A helical minibinder against the flagellar protein FliT

A tryptophan near the amino terminus of FliT, a flagellar protein from Citrobacter koseri, offers its broad aromatic ring to two leucines of a 93-residue minibinder. It lies toward one end of a long, mostly helical site in which hydrophobic side chains are interspersed with charged ones. The structures and outcomes described here are computed rather than measured, with each effect judged by comparing predicted interfaces.

The target sequence is: MTNFIPSLTDWHALHALSITMLDLAHSGKWDELIEQEMNYVQLVEGIARNPISPGNTFLINQAKEILNAVLRNEAELKTLLQHRMEELRQLIDQTGKQQSVSTTYGNLAGNILFPSNLNQ

The starting binder is: MSKKEKKKKAKRKRRRLEDELPFLILFFPRPEEIDEALNLLQEALDAAETDGEYAAGKLREVIRILRRVRASAEDSKIERKATKARQAAEAAQ

Folding the sequences together gives this model.
């Protein structure tokens, strides 16, 4: 991917941390991911406070490539979180809360009356 | 494993799942705010060579958002500690 450039140390650190956080999400280690969030925020804030000189086109272009990789990792992280939340809702409904919802609504919005679920 | 043991194990699994969902919901807005900050940083890089004042304005927005994220992280840390203490107390029963 991108070669290490010492004047972009914080940008490389941000990219490495984004990979670590994505790996934690893939592994379901949400507590550890949240522990890393403050470090991630501090890195981005530091980058914003110490911007690359406007005259340094080479460093700006390298930072853009690093940021694109970080943004891809961030997008996947959000997808994993959303999928886990959806998975949890389904598992909870299957094991217990489905009964409560069915009792409240009867057959109006119950699992049995969903027409789009034709192949059970 | 007996039917009673399977039912007790399933009840514990369900309780853990029910605790995890509110926990993740509490954290979901921060990835969106961080994504917003990263997109603003990208805008600053894109404008760095052509409009320095615009780029500087975007960087100030990044800093402002992340200060807000940092403040909300302190609140979430308190809530996470409370959740873990409750889970530990329930496991000890």
């Amino acid at each position: 991917m991108t070669n290490f450039i010492p004047s972009l140390t914080d940008w490389h650190a941000l990219h490495a941390l984004s990979i670590t956080m994505l790996d934690l999400a893939h592994s379901g280690k949400w507590d550890e991911l949240i522990e890393q969030e403050m470090n991630y925020v501090q890195l981005v804030e530091g980058i914003a406070r110490n911007p690359i000189s406007p005259g340094n086109t080479f460093l700006i272009n390298q930072a853009k490539e690093i940021l694109n990789a970080v943004l891809r990792n961030e997008a996947e992280l959000k997808t994993l979180l959303q999928h886990r939340m959806e998975e949890l809702r389904q598992l909870i409904d299957q094991t217990g809360k489905q009964q409560s919802v069915s009792t409240t609504y009867g057959n109006l919005a119950g699992n049995i009356l969903f027409p789009s679920n034709l192949n059970q | 494993m007996s039917k009673k043991e399977k039912k007790k194990k399933a009840k514990r699994k369900r309780r853990r799942l029910e605790d995890e969902l509110p926990f993740l919901i509490l954290f979901f807005p921060r990835p969106e705010e961080i994504d917003e900050a990263l997109n603003l940083l990208q805008e600053a890089l894109d404008a760095a060579e052509t409009d320095g004042e615009y780029a500087a304005g975007k960087l100030r927005e990044v800093i402002r958002i992340l200060r807000r994220v940092r403040a909300s992280a302190e609140d979430s840390k308190i809530e996470r500690k409370a959740t873990k203490a409750r889970q530990a107390a329930e496991a000890a029963q």

The binder's first helix runs the length of the site, from Thr95 and Ile92 of FliT, past Met85 and Lys78, to Trp11. Its second helix covers the target's Val41, Glu45 and Ala48. Every replacement is made in the binder, and each variant is built on and compared with the baseline, the best design up to that point.

The proline 31 to leucine variant is predicted to show stronger binding than the starting design. In the first helix, proline rests against the target's Lys78 alone, whereas leucine also reaches Glu74 and Leu77. The gain plausibly comes from this wider packing and from restoring a backbone hydrogen bond donor, which proline cannot offer a helix. This variant becomes the baseline.

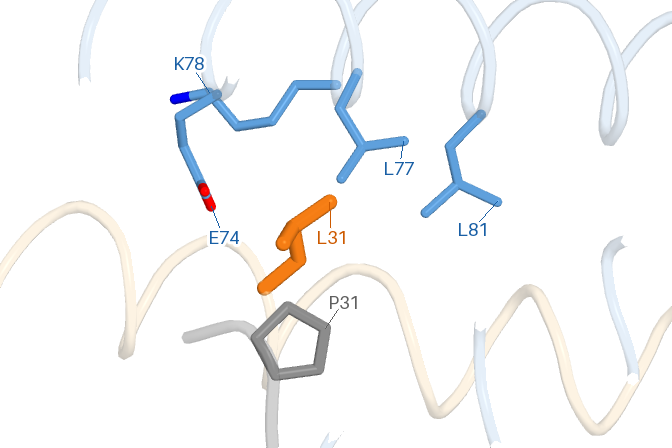
Proline 31 to leucine, with the old side chain in gray, the new one in orange, and target residues Glu74, Leu77, Lys78 and Leu81 in blue. Here and below, any dashes link polar atoms that lie close in one sampled model; a bond that most other predictions lack is treated as absent in the text.

The model says that glutamate 18 to glutamine leaves the interface about as strong as before. Both side chains lie against the target's Ile92 from the first helix, which suggests that the contact does not depend on charge. The baseline keeps glutamate.

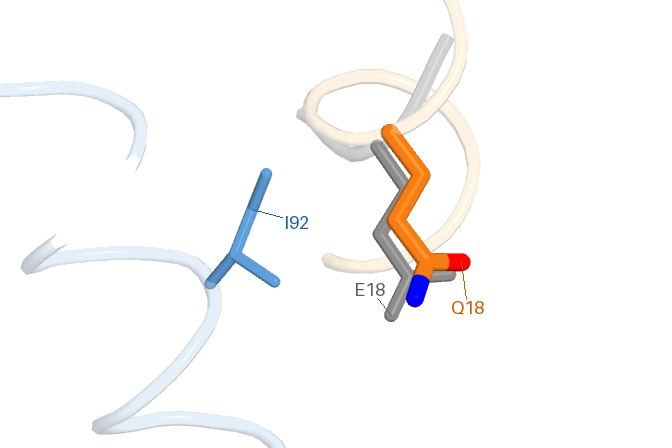
Glutamate 18 to glutamine, beside target Ile92.

With arginine 14 to leucine and arginine 70 to lysine, predicted engagement of the target intensifies slightly. On the first helix, Leu14 gives up a hydrogen bond to the backbone of FliT's Ile92 but still packs against Ile92 and Thr95. On the second, Lys70 preserves the salt bridge to the target's Glu45 and the contact with Met38, and adds Val41. Either change could improve the nonpolar fit, and both pass into the baseline.

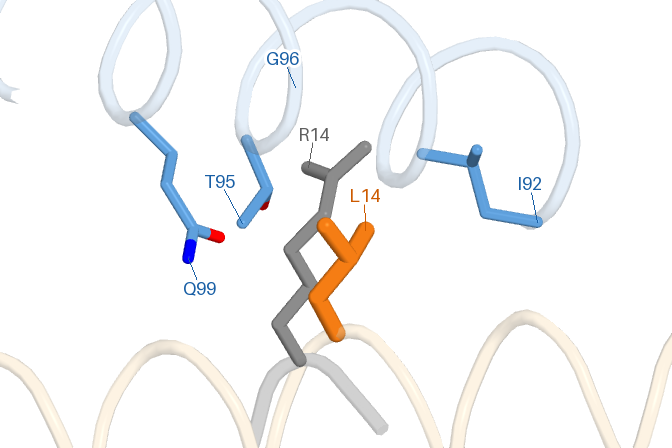
Arginine 14 to leucine, near target Ile92, Thr95, Gly96 and Gln99.

The sequence containing alanine 10 to leucine and glutamate 79 to lysine is predicted to bind more loosely. Leu10, early in the first helix, only grazes the target's Leu91 and Thr95, and position 79 in the second helix makes no lasting contact with either charge. Elsewhere the binder's Leu14 and Glu18 lose the target's Ile92, and its Glu20 loses Leu88. The first helix seems to shift into new contacts that do not repay these losses, and neither replacement is kept.

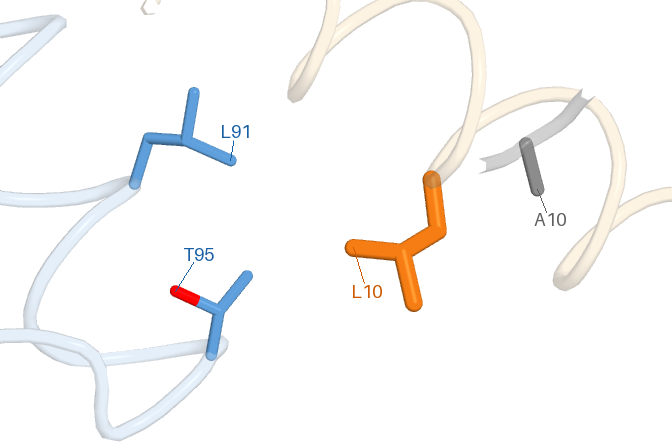
Alanine 10 to leucine, with the old binder laid onto the new pose, near target Leu91 and Thr95.

The arginine 67 to glutamate variant is expected to show binding on par with the baseline. Arginine at this second-helix position has no steady partner. Glutamate forms a salt bridge with the target's Arg49 but also approaches its Glu45, so attraction and repulsion may cancel. Arginine stays.

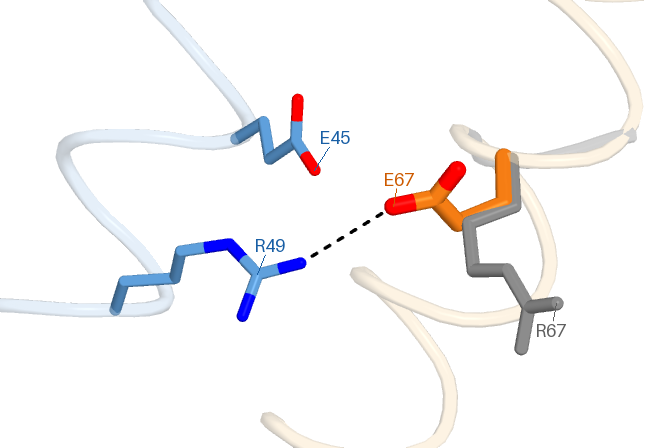
Arginine 67 to glutamate, with target Glu45 and Arg49.

According to the model, alanine 48 to valine together with lysine 70 to arginine weakens the interface. Valine, at the end of the first helix, settles against the target's Pro54 and Ile60, which alanine hardly reaches. Arg70 keeps the lysine's partners but brings its positive charge near the target's Arg49, and the binder's distant Leu17 and Glu18 lose contact with FliT's Ile92. Repulsion or a shifted helix could be responsible, and the pair is set aside.

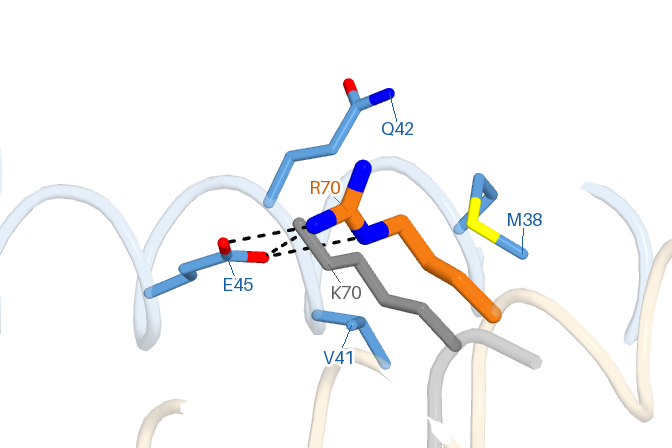
Lysine 70 to arginine, among target Met38, Val41, Gln42 and Glu45.

Modelled engagement by the leucine 14 to phenylalanine variant wanes slightly. The ring retains the target's Ile92 and Thr95 and adds Gly96, but the binder's neighboring Leu17 parts from Leu91 of FliT. Extra bulk may disturb the packing one helical turn away, and the baseline retains leucine.

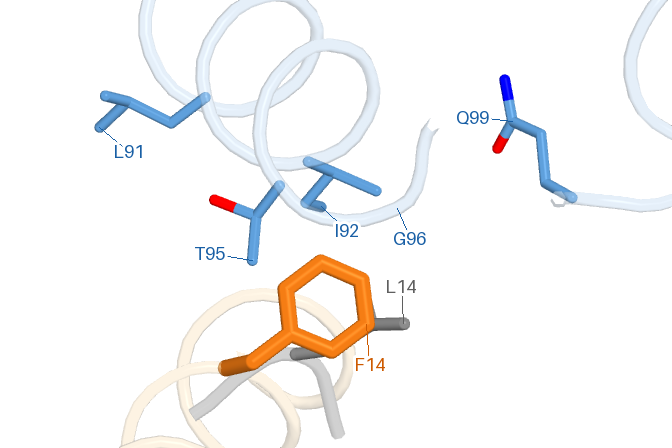
Leucine 14 to phenylalanine, near target Leu91, Ile92, Thr95 and Gly96.

The sequence carrying phenylalanine 27 to valine and valine 62 to tyrosine is computed to bind more loosely. From the first helix, Phe27 spans the target's Leu33, Ile34, Glu37 and Leu81, while valine reaches only the last two. On the second helix, Tyr62 keeps the target's Ala48 and adds packing and a backbone hydrogen bond at Val44, but the binder's Leu38 loses that same residue. A gap left by the ring and crowding by the tyrosine are both plausible causes. Neither change is retained.

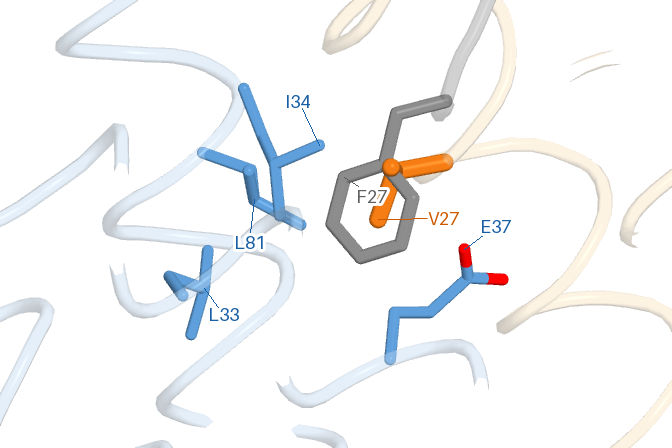
Phenylalanine 27 to valine, with target Leu33, Ile34, Glu37 and Leu81.

The variant with leucine 14 to arginine and alanine 73 to leucine is expected to match the baseline in binding. Arg14 hydrogen bonds to the target's Thr95 and the backbone of Ile92, and Leu73 on the second helix turns a glancing approach to FliT's Glu37 and Met38 into packing. These added contacts do not explain the level result, and the baseline stands.

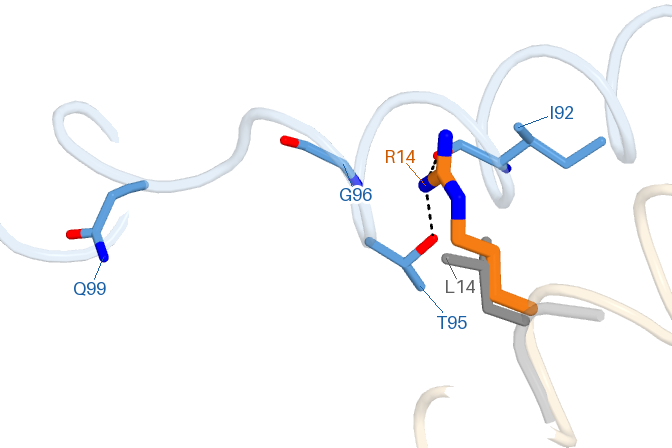
Leucine 14 to arginine, near target Ile92, Thr95, Gly96 and Gln99.

The model finds that glutamate 18 to glutamine, aspartate 35 to threonine and arginine 67 to glutamate together leave the strength of the interface intact. Asp35, in the first helix, forms a salt bridge with the target's Lys78 but sits close to the like charge of Glu74. Neutral threonine hydrogen bonds to both and packs against the lysine, so it sheds a repulsion along with an attraction. Gln18 still meets the target's Ile92, and Glu67 again faces both Glu45 and Arg49 of FliT. The variant is not adopted.

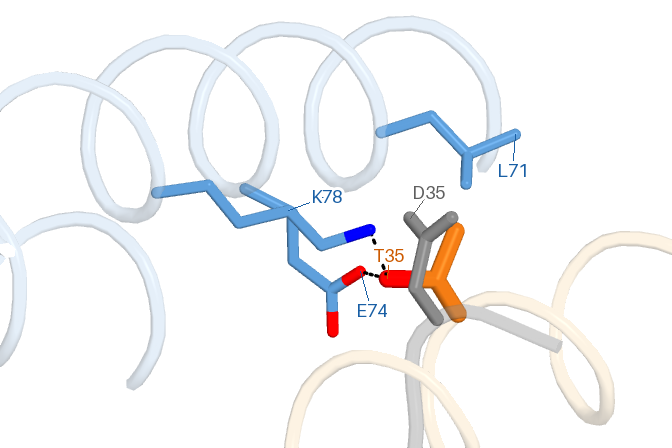
Aspartate 35 to threonine, with target Leu71, Glu74 and Lys78.

With alanine 10 to leucine, aspartate 35 to threonine and arginine 67 to glutamate, predicted engagement persists essentially unchanged. Leu10 now lies against the target's Thr95, Gln98 and Gln99, where alanine only skims Gln99. The binder's Thr35 and Glu67 repeat their previous contacts. The larger footprint brings no net benefit in this combination, and the baseline is unaltered.

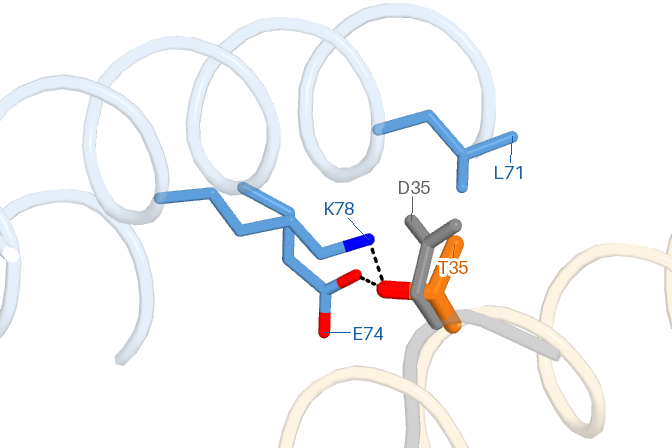
Aspartate 35 to threonine in this variant, beside target Leu71, Glu74 and Lys78.

The sequence containing lysine 11 to glutamate, glutamate 18 to glutamine and asparagine 39 to leucine is predicted to bind about as tightly as the baseline. All three lie in the first helix. Position 11 remains at the fringe of the target's Gln99, position 18 stays on Ile92, and Leu39 gains a hold on FliT's Leu71. That hydrophobic contact may be too peripheral to matter, and none of the three is kept.

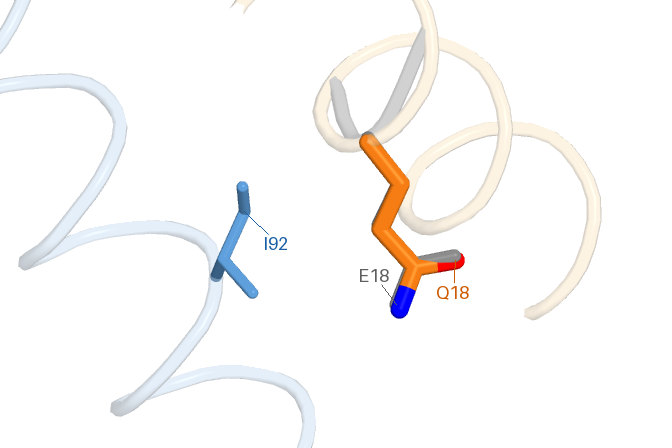
Glutamate 18 to glutamine, next to target Ile92.

The variant with glutamate 18 to methionine and leucine 38 to asparagine is expected to bind much as the baseline does. Methionine maintains the contact with the target's Ile92. Leu38, in the first helix, touches the target's Val44, Leu67, Val70, Leu71 and Glu74, whereas asparagine packs against only the first two and hydrogen bonds to Glu74. The new bond, or the more hydrophobic residue at 18, may offset the lost packing. The baseline does not change.

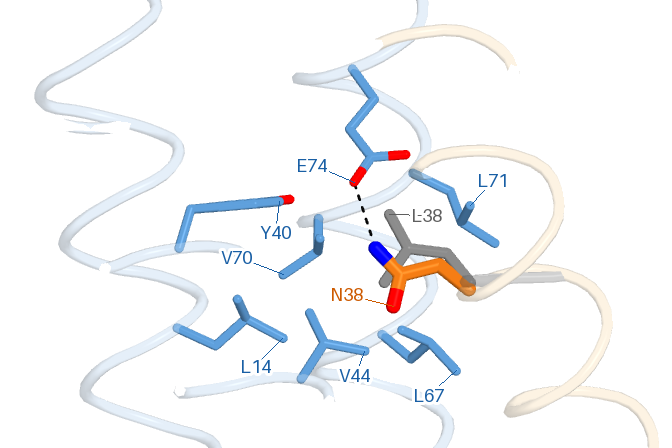
Leucine 38 to asparagine, among target Val44, Leu67, Val70, Leu71 and Glu74.

The model says that alanine 10 to leucine, isoleucine 25 to threonine and aspartate 35 to threonine slightly strengthen the interface. Leu10 rests on the target's Gln98 and Gln99, and Thr35 again bridges FliT's Glu74 and Lys78. In the middle of the first helix, Thr25 largely gives up the isoleucine's contact with the target's Met85, while the binder's nearby Phe23 gains Asp31 and Ile34 of FliT. Leu10 and Thr35 are neutral when combined with Glu67, so the benefit appears to depend on context and cannot be assigned to one residue. All three enter the baseline.

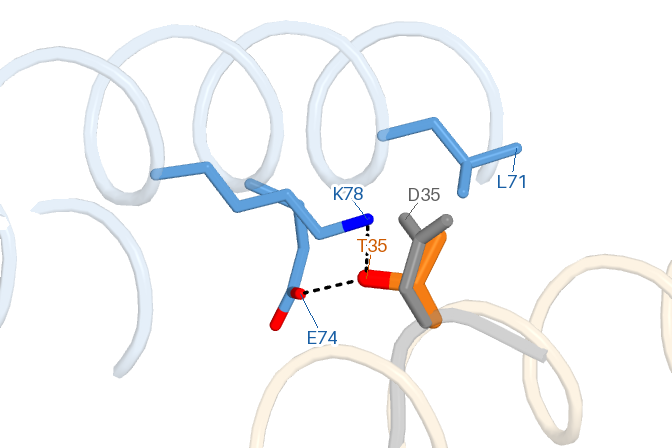
Aspartate 35 to threonine, shown with target Leu71, Glu74 and Lys78.

With leucine 10 to threonine, lysine 11 to glutamine and leucine 66 to tyrosine, computed engagement holds steady. Thr10 retains only the target's Gln99, which Gln11 scarcely reaches. On the second helix, Tyr66 keeps the target's Val41 and Glu45 but exchanges Val44 for Gln42. This surface appears to accommodate a ring without clear advantage, and the variant is left behind.

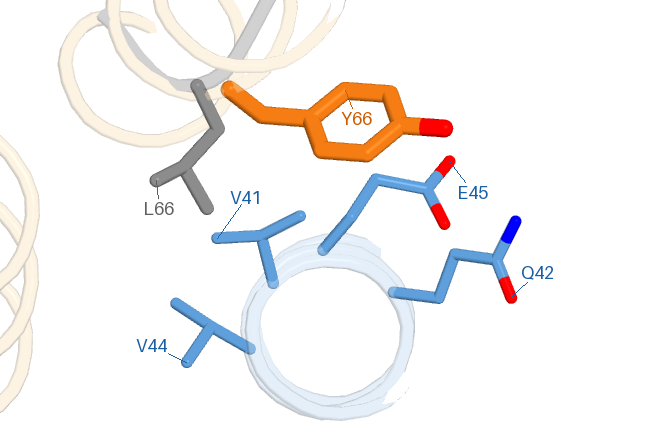
Leucine 66 to tyrosine, with target Val41, Gln42, Val44 and Glu45.

The sequence with lysine 11 to glutamate alone is predicted to bind with much the same tightness. Glutamate hydrogen bonds to the target's Gln99, which lysine merely brushes. Such a bond at the edge of the site probably gains little over bonding to water, and lysine remains.

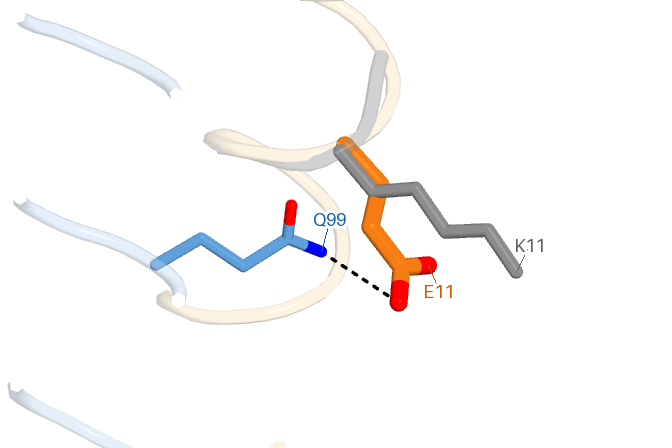
Lysine 11 to glutamate, beside target Gln99.

The variant with leucine 10 to lysine and lysine 70 to glutamine is expected to show binding level with the baseline. Lys10 loses the leucine's firm contact with the target's Gln98 and Gln99. Gln70 still lies across FliT's Met38 and Val41 and replaces the salt bridge to Glu45 with a hydrogen bond, suggesting that a neutral donor can serve here. Neither replacement is carried forward.

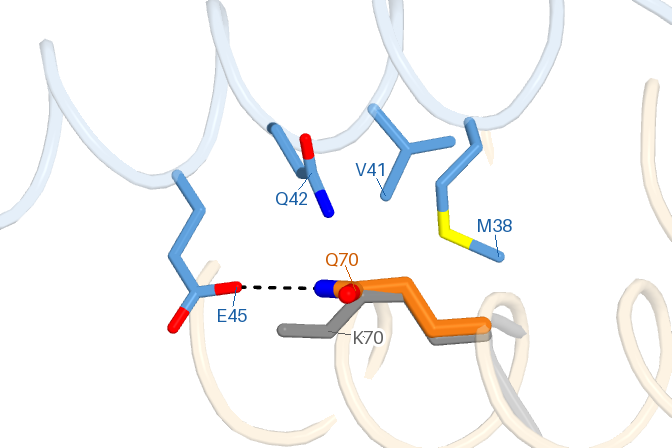
Lysine 70 to glutamine, among target Met38, Val41, Gln42 and Glu45.

In the model, leucine 10 to arginine with leucine 17 to phenylalanine leaves the interface about equally strong. Arg10 lies along the target's Thr95 and Gln98. Phe17, two turns further along the first helix, adds the target's Leu88 to Leu91 and Ile92, but the binder's Phe23 loses FliT's Asp31 and Ile34. Gains and losses may balance, and both leucines stay.

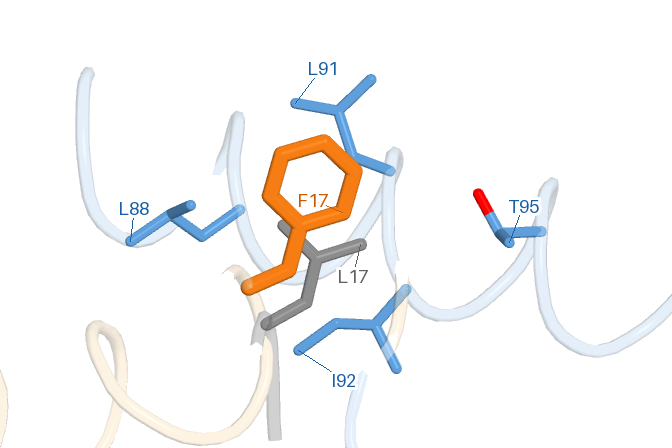
Leucine 17 to phenylalanine, near target Leu88, Leu91, Ile92 and Thr95.

With leucine 10 to lysine, asparagine 39 to serine and lysine 70 to arginine, predicted engagement is essentially unchanged. Lys10 has no stable partner, and Ser39, like asparagine, hardly meets the target's Leu71. Arg70 keeps the salt bridge to FliT's Glu45 while moving from Met38 and Val41 onto Gln42. Its tolerance here cautions against blaming arginine alone for the earlier loss alongside the binder's Val48. The baseline is retained.

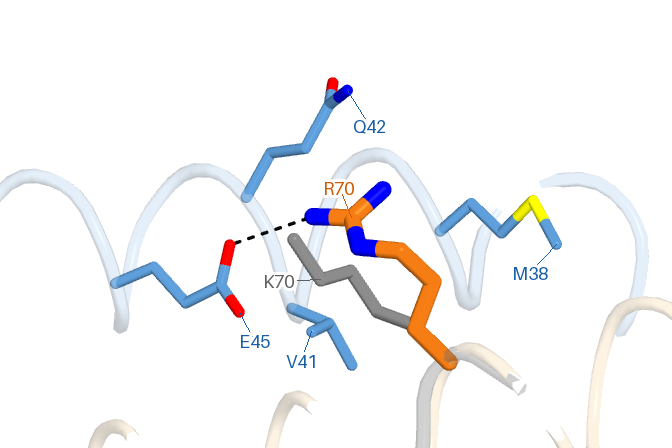
Lysine 70 to arginine, shown with target Met38, Val41, Gln42 and Glu45.

The best design overall carries six replacements: alanine 10 to leucine, arginine 14 to leucine, isoleucine 25 to threonine, proline 31 to leucine, aspartate 35 to threonine and arginine 70 to lysine. Its interface is modelled with confidence and is predicted to be far better than that of the starting binder.

Its sequence is: MSKKEKKKKLKRKLRRLEDELPFLTLFFPRLEEITEALNLLQEALDAAETDGEYAAGKLREVIRILRRVKASAEDSKIERKATKARQAAEAAQ

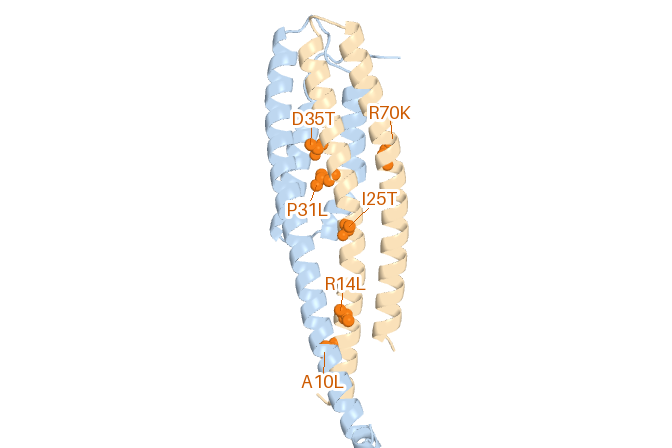
The whole final complex, with the target in pale blue, the binder in pale orange and the side chains that differ from the start as orange spheres.

Against FliT, the predictions favor a long helix with a continuous hydrophobic face. The binder's Leu14, Leu17 and Leu21 gather around the target's Ile92; its Leu24, Phe27 and Phe28 cover the target's Leu81 and its surroundings; and its Leu38, Leu41 and Leu45 extend to the target's Leu67 and Trp11. Several of these are never varied, so their role is inferred from contacts alone. The clearest single gain is a helix-compatible leucine at position 31, facing the target's Leu77 and Lys78.

Where the target is charged, the favored design places a small neutral hydroxyl at position 35, between FliT's Glu74 and Lys78, and a long hydrogen bond donor at position 70, toward its Glu45, though both come from combined replacements. Salt bridges from the binder's Glu20 and Asp46 to the target's Arg84 and Lys64 flank the hydrophobic face, while changing the charge at positions 11, 18 or 67 offers little. The predictions argue against proline at 31 and mildly against phenylalanine at 14. They also disfavor three pairs of binder residues: Val27 with Tyr62, Val48 with Arg70, and Leu10 with Lys79. Each pair comes with lost packing elsewhere on the first helix, so a new contact is best judged by whether the rest of that helix stays seated.